Client: The target is a DUF6886 family protein from Phenylobacterium: MRPRLFHVSEDSTIARFEPRPVPSPDSGIAGLAVWAVAESYLPNYLLPRDCPRVCFRAGPNTSRLDRDRFLGAADRIVAFEAAWLDRVRAVKLALYGMPGDVFEEVLPHAGYWISRRTLEPSGVGIVDDALSTIVMSGTEVRILQDFWTLSDAVAASTMQFSIIRKRGAQSRRG
The starting nanobody, numbered sequentially like the target, is: EVQLVESGGGLVQAGGSLRLSCVASGITSSTSSTAWYRQPPGNERDWVATIYPRAQLYADSVKGRFTVSRDNAKNTLYLQMNSLEPEDTATYYCWDSDRKIWGQGTLVTVSS

Computed backbone of the complex, before any changes:
Amino acid sequence: MRPRLFHVSEDSTIARFEPRPVPSPDSGIAGLAVWAVAESYLPNYLLPRDCPRVCFRAGPNTSRLDRDRFLGAADRIVAFEAAWLDRVRAVKLALYGMPGDVFEEVLPHAGYWISRRTLEPSGVGIVDDALSTIVMSGTEVRILQDFWTLSDAVAASTMQFSIIRKRGAQSRRG
Amino acid sequence: EVQLVESGGGLVQAGGSLRLSCVASGITSSTSSTAWYRQPPGNERDWVATIYPRAQLYADSVKGRFTVSRDNAKNTLYLQMNSLEPEDTATYYCWDSDRKIWGQGTLVTVSS
């Protein structure tokens, strides 16, 4: 029943993962941790580290109206700014398989799992074509001229969502 | 209903090669990972390799010797095994993580 867990990094040379402080004012996660994400959330992370992104899907509380408004026929969306397109196309990511037995789920709606132990990955692979990998995982990619219109609308909706690295998005100015 | 059928196992001399196939039948529109595991005689199943869309992961014991690949048009997962060693002797299984099903297995015996 445990999902396959992954850690994504631009550093392909990690032999050991050491627990690090968790930035966590609203999560209840304290102390040092190693992060992993469940396979179904992996597409949210197949982008350059600093790339701002809006990720969403239908969750248990998503209204039919919001599902129709935001998803259409898609199951999952990952959206990022057009300014990042060349970097997304060029990025090389290491995809680390993580030993599930030492992890616990902490944010089910976000697919986040943590471990308190120093650990070695169970395997590693390279993603050379992030865009194709996201799409082939069953995730629709949206390339945005304006991050904030979609980000604000999704955050005010009943969608299940993650908005990652939003501080790096282009300014709201018109 | 989805079924996984492995084939390609057999007896091979140390240093030799084999190619295993895992054919998925039924409704198999999957976008998640599929994996190879192996069960040595008298032991638990061990993970061998995983294929995620456009990415492949390997256990340290097989890295550099085994290659996993997929032909989506045929719904077939492959495991190319080179430089086989006696410790690679095992029943090899494929696993579909979305459907949580195993294949029946195919026996690989590597003799010295």

Consultant: Every structure and outcome here is computed, and none is measured.

Client: What does changing the binder's Ala55 to Val do?

Consultant: The modelled interface improves greatly. In CDR2, Ala55 only grazes the target's Ile126 and Val127, whereas valine packs against its Leu95, Gly125 and Val127. The extra methyl groups probably fill out this hydrophobic patch. Val55 is carried forward.

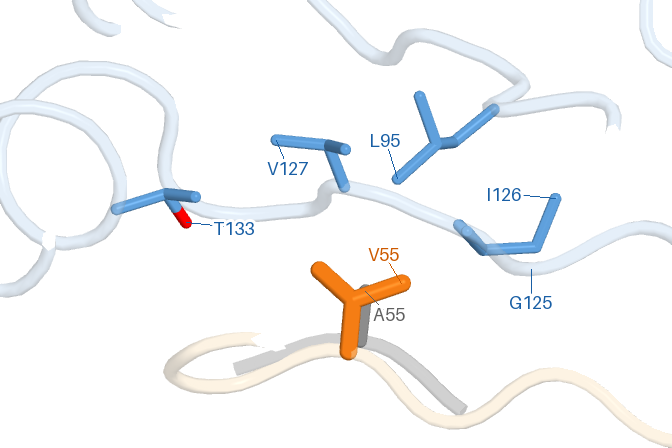
Ala55 to Val, with the old side chain gray, the new one orange, and target residues including Leu95, Gly125 and Val127 blue. The close-ups each come from a single predicted structure, whose polar contacts are dashed; some don't hold up in repeat predictions, and the text doesn't count them.

Client: What about Arg54 to Thr, Gln56 to Thr and Asp98 to Gly?

Consultant: The modelled interface deteriorates, so none is kept. In CDR2, Arg54 forms a salt bridge with the target's Asp129 and lies against its Ser132 and Met136. The shorter threonine offers only a hydrogen bond to target Thr133. That trade may be the cost, since binder positions 56 and 98 make little contact either way.

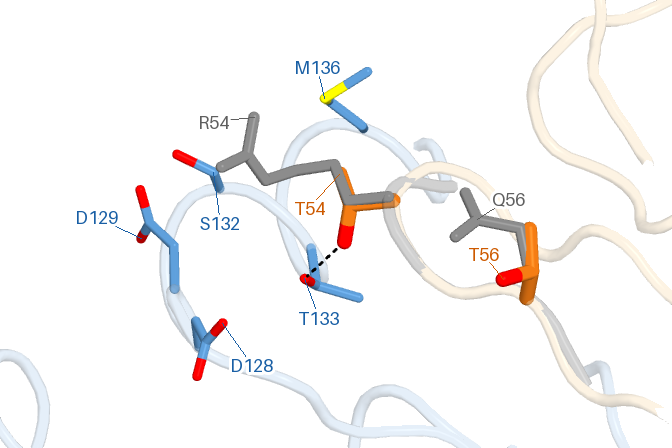
Arg54 to Thr and Gln56 to Thr, with target Asp129, Ser132, Thr133 and Met136.

Client: And Ser33 to Leu, Pro53 to Ser and Leu57 to Val?

Consultant: These improve the modelled interface, giving the best design so far. In CDR2, Ser53 keeps proline's contact with target Met136, reaches Ser137 and hydrogen-bonds to the Thr133 backbone. Val57 stays against the target's Leu95 and Val124, exchanging Phe6 for Gly123. In CDR1, Leu33 loses serine's hydrogen bonding to target Glu39, but the binder's Thr34 picks it up. No substitution can be credited alone.

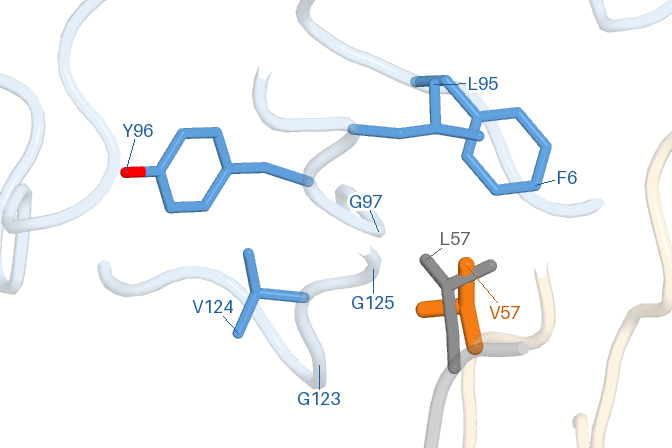
Leu57 to Val, with target Phe6, Leu95, Gly123 and Val124.

Client: How do Tyr52 to Leu, Ser97 to Gly and Asp98 to Tyr fare?

Consultant: The modelled interface deteriorates, and the variant is dropped. Tyr52 in CDR2 spans the target's Glu39, Leu42, Leu46 and Thr133 and hydrogen-bonds to Ser137; leucine retains only Leu42. In CDR3, Gly97 loses the hydrogen bond to target Glu39, and Tyr98 replaces a salt bridge to target Arg76 with packing. Any of these losses could matter.

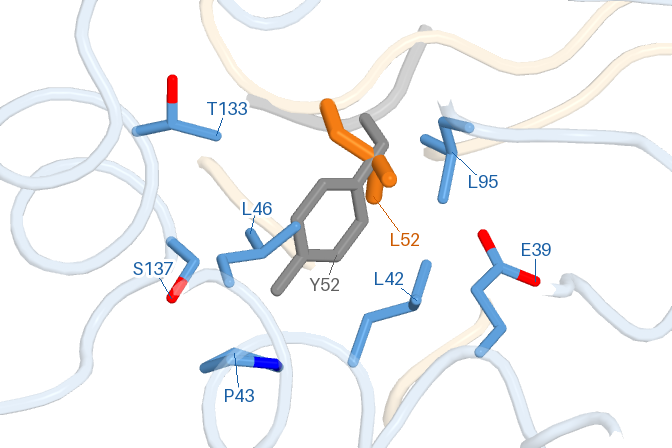
Tyr52 to Leu, with target Glu39, Leu42, Leu46, Thr133 and Ser137.

Client: What comes of Thr34 to Gln, Arg54 to Thr and Asp98 to Gly?

Consultant: A large deterioration of the modelled interface, so they are left behind. Gln34 in CDR1 merely brushes target Glu39, where threonine makes a hydrogen bond. Thr54 and Gly98 give up salt bridges to the target's Asp129 and Arg76, respectively. Removing these polar links together plausibly explains the drop.

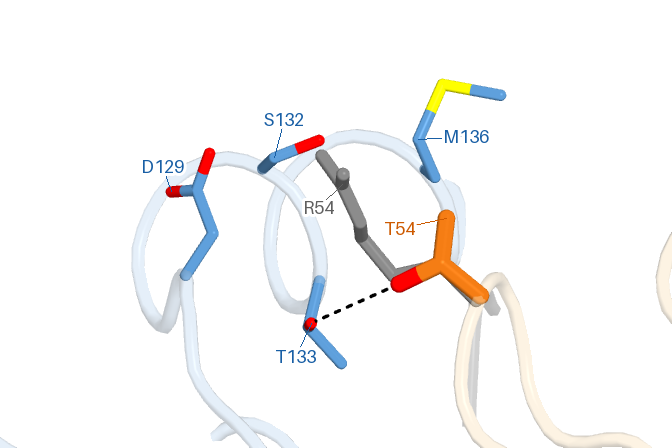
Arg54 to Thr, with target Asp129, Ser132, Thr133 and Met136.

Client: And Gln56 to Asn, Ser97 to Ile and Asp98 to Glu?

Consultant: Against the best design so far, the modelled interface deteriorates sharply. Ile97 touches target Glu39 but lacks serine's hydroxyl for bonding to it. Glu98 keeps the negative charge yet loses the salt bridge to target Arg76, while binder position 56 remains peripheral. None is retained.

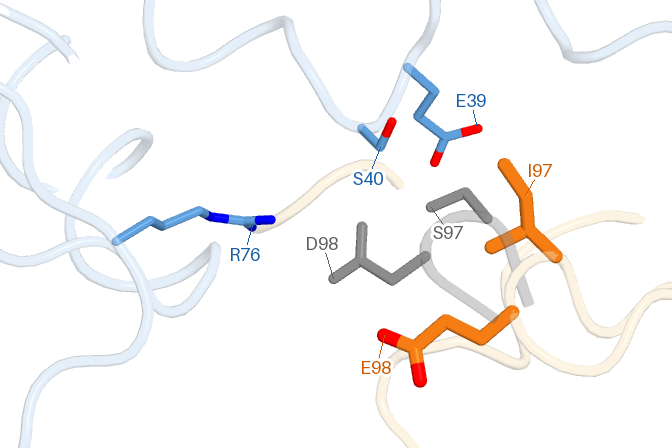
Ser97 to Ile and Asp98 to Glu, with target Glu39, Ser40 and Arg76.

Client: What happens with Ser53 to Thr, Val57 to Glu and Tyr58 to Gln?

Consultant: The modelled interface deteriorates greatly, and the binder sits differently. Glu57 leaves valine's hydrophobic site and lies near the target's Asp128 and Asp129, where like charges probably repel despite a hydrogen bond to the Asp129 backbone. Thr53 loses the bond to target Thr133, and Gln58 loses tyrosine's faint contact. The variant is set aside.

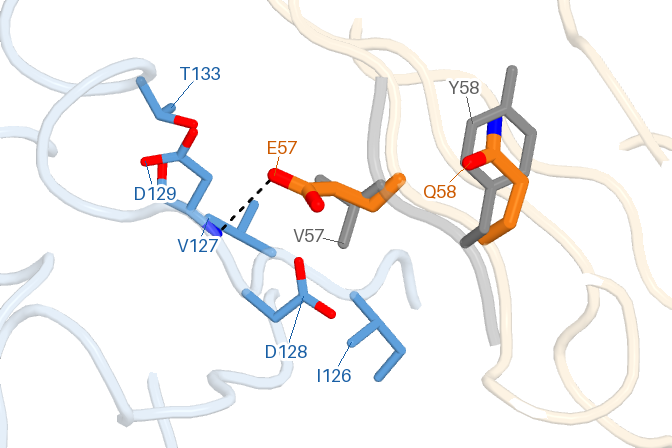
Val57 to Glu and Tyr58 to Gln, with the old binder laid onto the new pose, beside target Val127, Asp128 and Asp129.

Client: How about Ser32 to Asn, Val55 to Thr and Asp98 to Ile?

Consultant: The modelled interface deteriorates so far that the binder cannot be reliably placed, and nothing carries over. Threonine would put a hydroxyl into the hydrophobic patch at target Leu95 and Val127, and isoleucine cannot form a salt bridge with target Arg76. The original Ser32 only skims target Glu39. Without new contacts to inspect, the cause is uncertain.

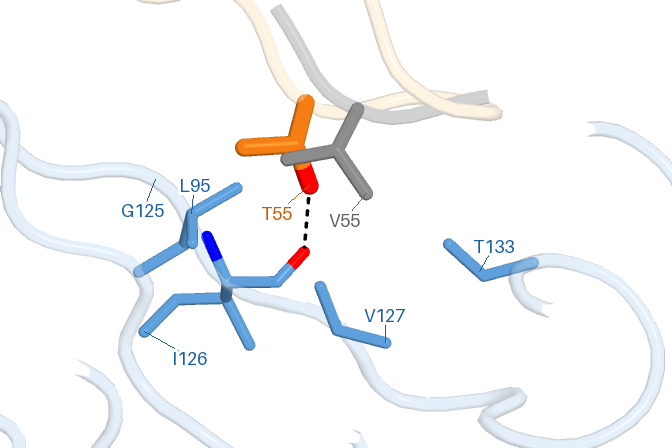
Val55 to Thr, with target Leu95, Gly125, Ile126 and Val127.

Client: And Leu33 to Ser, Gln56 to Thr and Tyr58 to Leu?

Consultant: The modelled interface improves, making this the best design so far. Leu33 has no stable contact, while the restored serine hydrogen-bonds to target Glu39, taking over from the binder's Thr34. Thr56 and Leu58, like their predecessors, only skirt the target strand around Val124. The binder's Asp60 gains a backbone hydrogen bond with target Ser122, and its Tyr37 and Trp95 meet target Met1. Each substitution's share is unresolved.

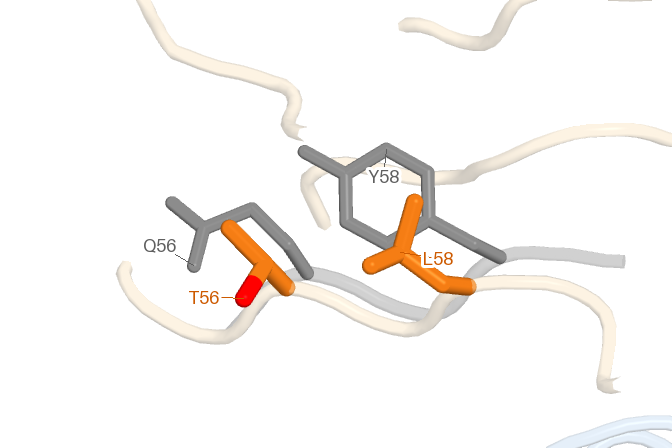
Tyr58 to Leu and Gln56 to Thr, with no target residue near enough to be drawn.

Client: What does Ser53 to Asn do alone?

Consultant: The modelled interface deteriorates, so serine stays. Asparagine preserves the hydrogen bond to the target's Thr133 backbone and the contact with Met136, but loses packing against Thr133 and Ser137. The binder's neighbouring Tyr52 and Arg54 also lose contacts there, suggesting that a small side chain lets the loop sit closer to this helix.

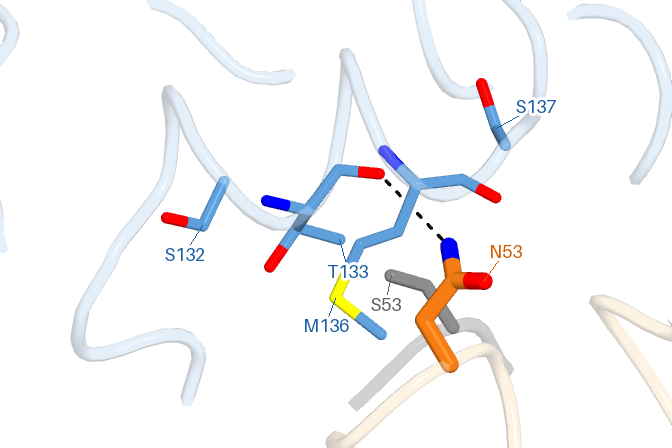
Ser53 to Asn, with target Ser132, Thr133, Met136 and Ser137.

Client: And Val55 to Tyr?

Consultant: The modelled interface deteriorates severely, with no dependable binding arrangement. Valine fits against the target's Leu95, Gly125 and Val127, where a tyrosine ring is probably too bulky. Given the alanine result, this site seems to suit a medium-sized hydrophobic group. Valine remains.

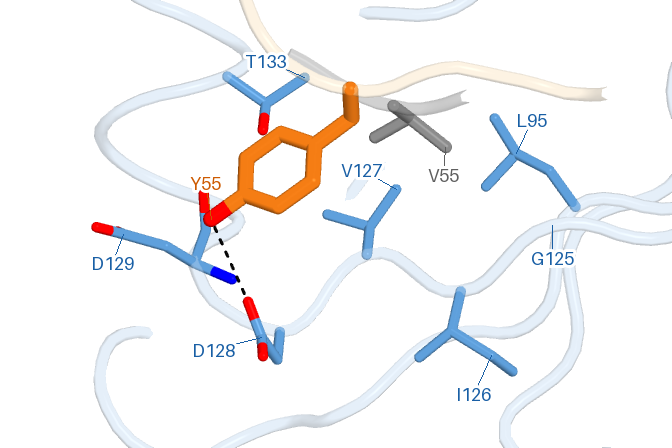
Val55 to Tyr, with target Leu95, Gly125, Val127 and Thr133.

Client: What about Thr50 to Tyr, Val57 to Thr and Leu58 to Asp?

Consultant: These CDR2 substitutions make the modelled interface deteriorate greatly and are discarded. Tyr50 rests against the target's Arg4 and Phe6, which threonine hardly reaches. However, Thr57 holds only target Val124, losing Leu95 and Gly123, and Asp58 remains marginal. The binder's Ser97 also loses its bond to target Glu39. Added polarity beside a hydrophobic surface may contribute.

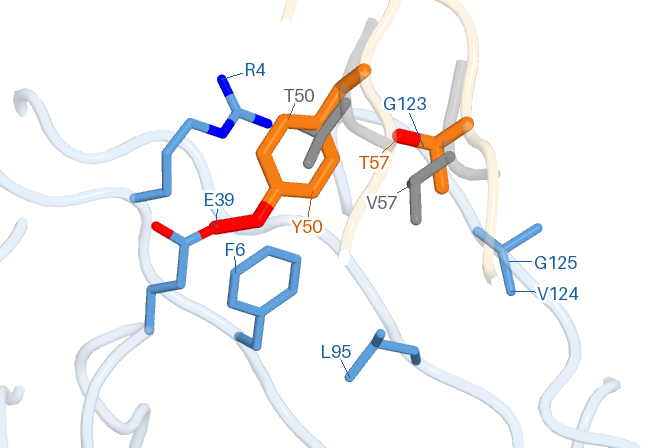
Val57 to Thr and Thr50 to Tyr, with target Arg4, Phe6, Leu95 and Val124.

Client: How do Ser33 to Gly, Ser53 to Lys and Val55 to Ile turn out?

Consultant: The modelled interface deteriorates steeply, leaving no trustworthy placement, so the best design so far stands. Gly33 lacks a hydroxyl for target Glu39. Lys53 may crowd the target helix around Thr133, and Ile55 may overfill the site by target Leu95, but these effects cannot be separated.

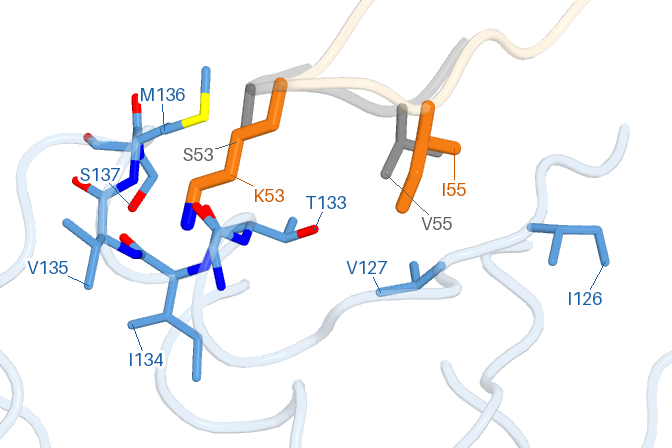
Val55 to Ile and Ser53 to Lys, with the variant laid onto the earlier design's pose, beside target Val127, Thr133, Met136 and Ser137.

Client: And Thr31 to Phe, Tyr52 to Leu and Val57 to Glu?

Consultant: There is a large deterioration in the modelled interface, and the variant is dropped with its position on the target unresolved. Thr31 in CDR1 has no stable contact to lose. Leu52 would probably shrink tyrosine's reach across the target's Glu39, Leu42, Thr133 and Ser137, while Glu57 would bring charge against its hydrophobic Leu95 and Val124.

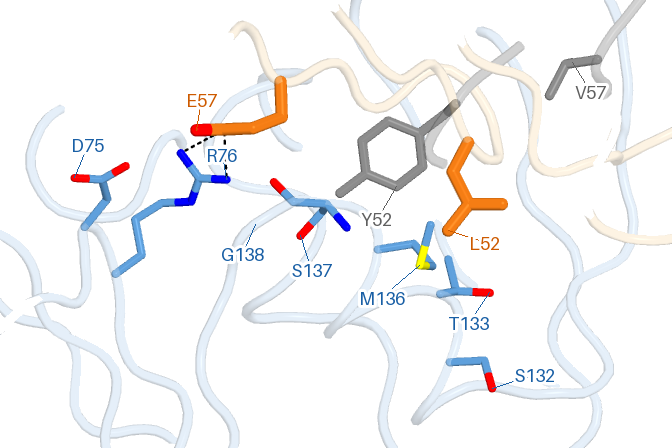
Tyr52 to Leu and Val57 to Glu, with target Arg76, Thr133, Met136 and Ser137.

Client: What follows from Tyr52 to Glu, Arg54 to Gly and Leu58 to Asp?

Consultant: The modelled interface deteriorates greatly, no convincing complex emerges, and none is adopted. Glu52 would replace an aromatic ring with negative charge near target Glu39. Gly54 removes the side chain lying along the target's Ser132, Thr133 and Met136, and Asp58 adds charge at the rim. Repulsion and lost packing are both plausible causes.

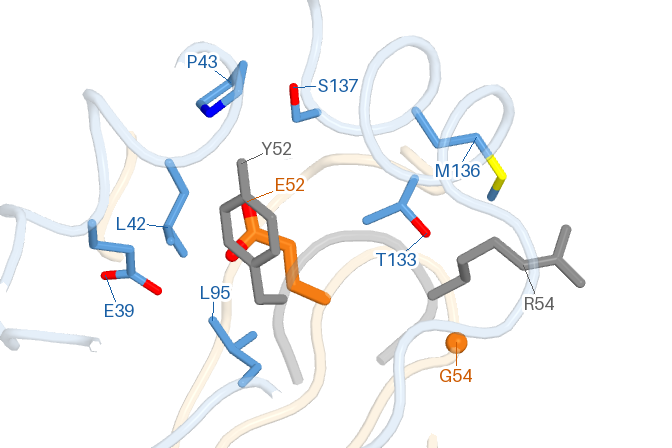
Tyr52 to Glu and Arg54 to Gly, with the variant laid onto the earlier design's pose, beside target Glu39, Leu42, Thr133 and Met136.

Client: Which design is best overall?

Consultant: The one carrying Pro53 to Ser, Ala55 to Val, Gln56 to Thr, Leu57 to Val and Tyr58 to Leu, with Ser33 restored. Its modelled interface is confidently predicted and greatly improved over the start: EVQLVESGGGLVQAGGSLRLSCVASGITSSTSSTAWYRQPPGNERDWVATIYSRVTVLADSVKGRFTVSRDNAKNTLYLQMNSLEPEDTATYYCWDSDRKIWGQGTLVTVSS

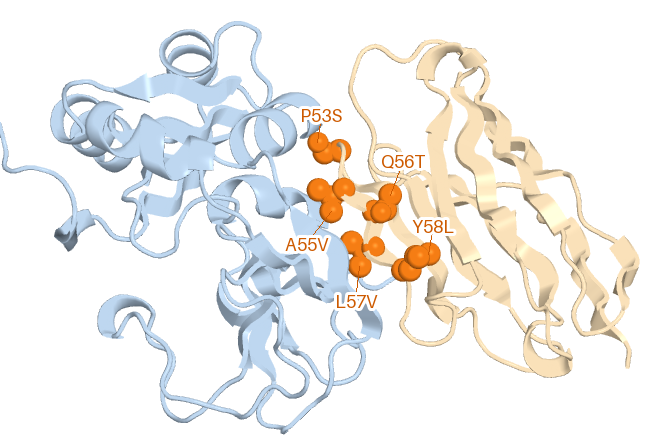
The whole final complex, with the target pale blue, the binder pale orange and side chains that differ from the start as orange spheres.

Client: So what does this target want from a binder?

Consultant: The predictions favor an interface carried by CDR2. Valines at 55 and 57 cover the target's hydrophobic strand surface around Leu95, Val124 and Val127. An aromatic Tyr52, a small hydrogen-bonding Ser53 and a long Arg54 meet the target helix from Ser132 to Ser137. Outside that loop, the binder's serines at 33 and 97 hydrogen-bond to target Glu39. The evidence is firmest at binder positions 53 and 55, where single substitutions isolate the effect.

The predictions disfavor the larger asparagine at 53, and either tiny alanine or bulky tyrosine at 55. More tentatively, the combined variants argue against polar or charged residues at 55 and 57, removing the ring at 52, shortening 54, or losing the hydroxyl at 97.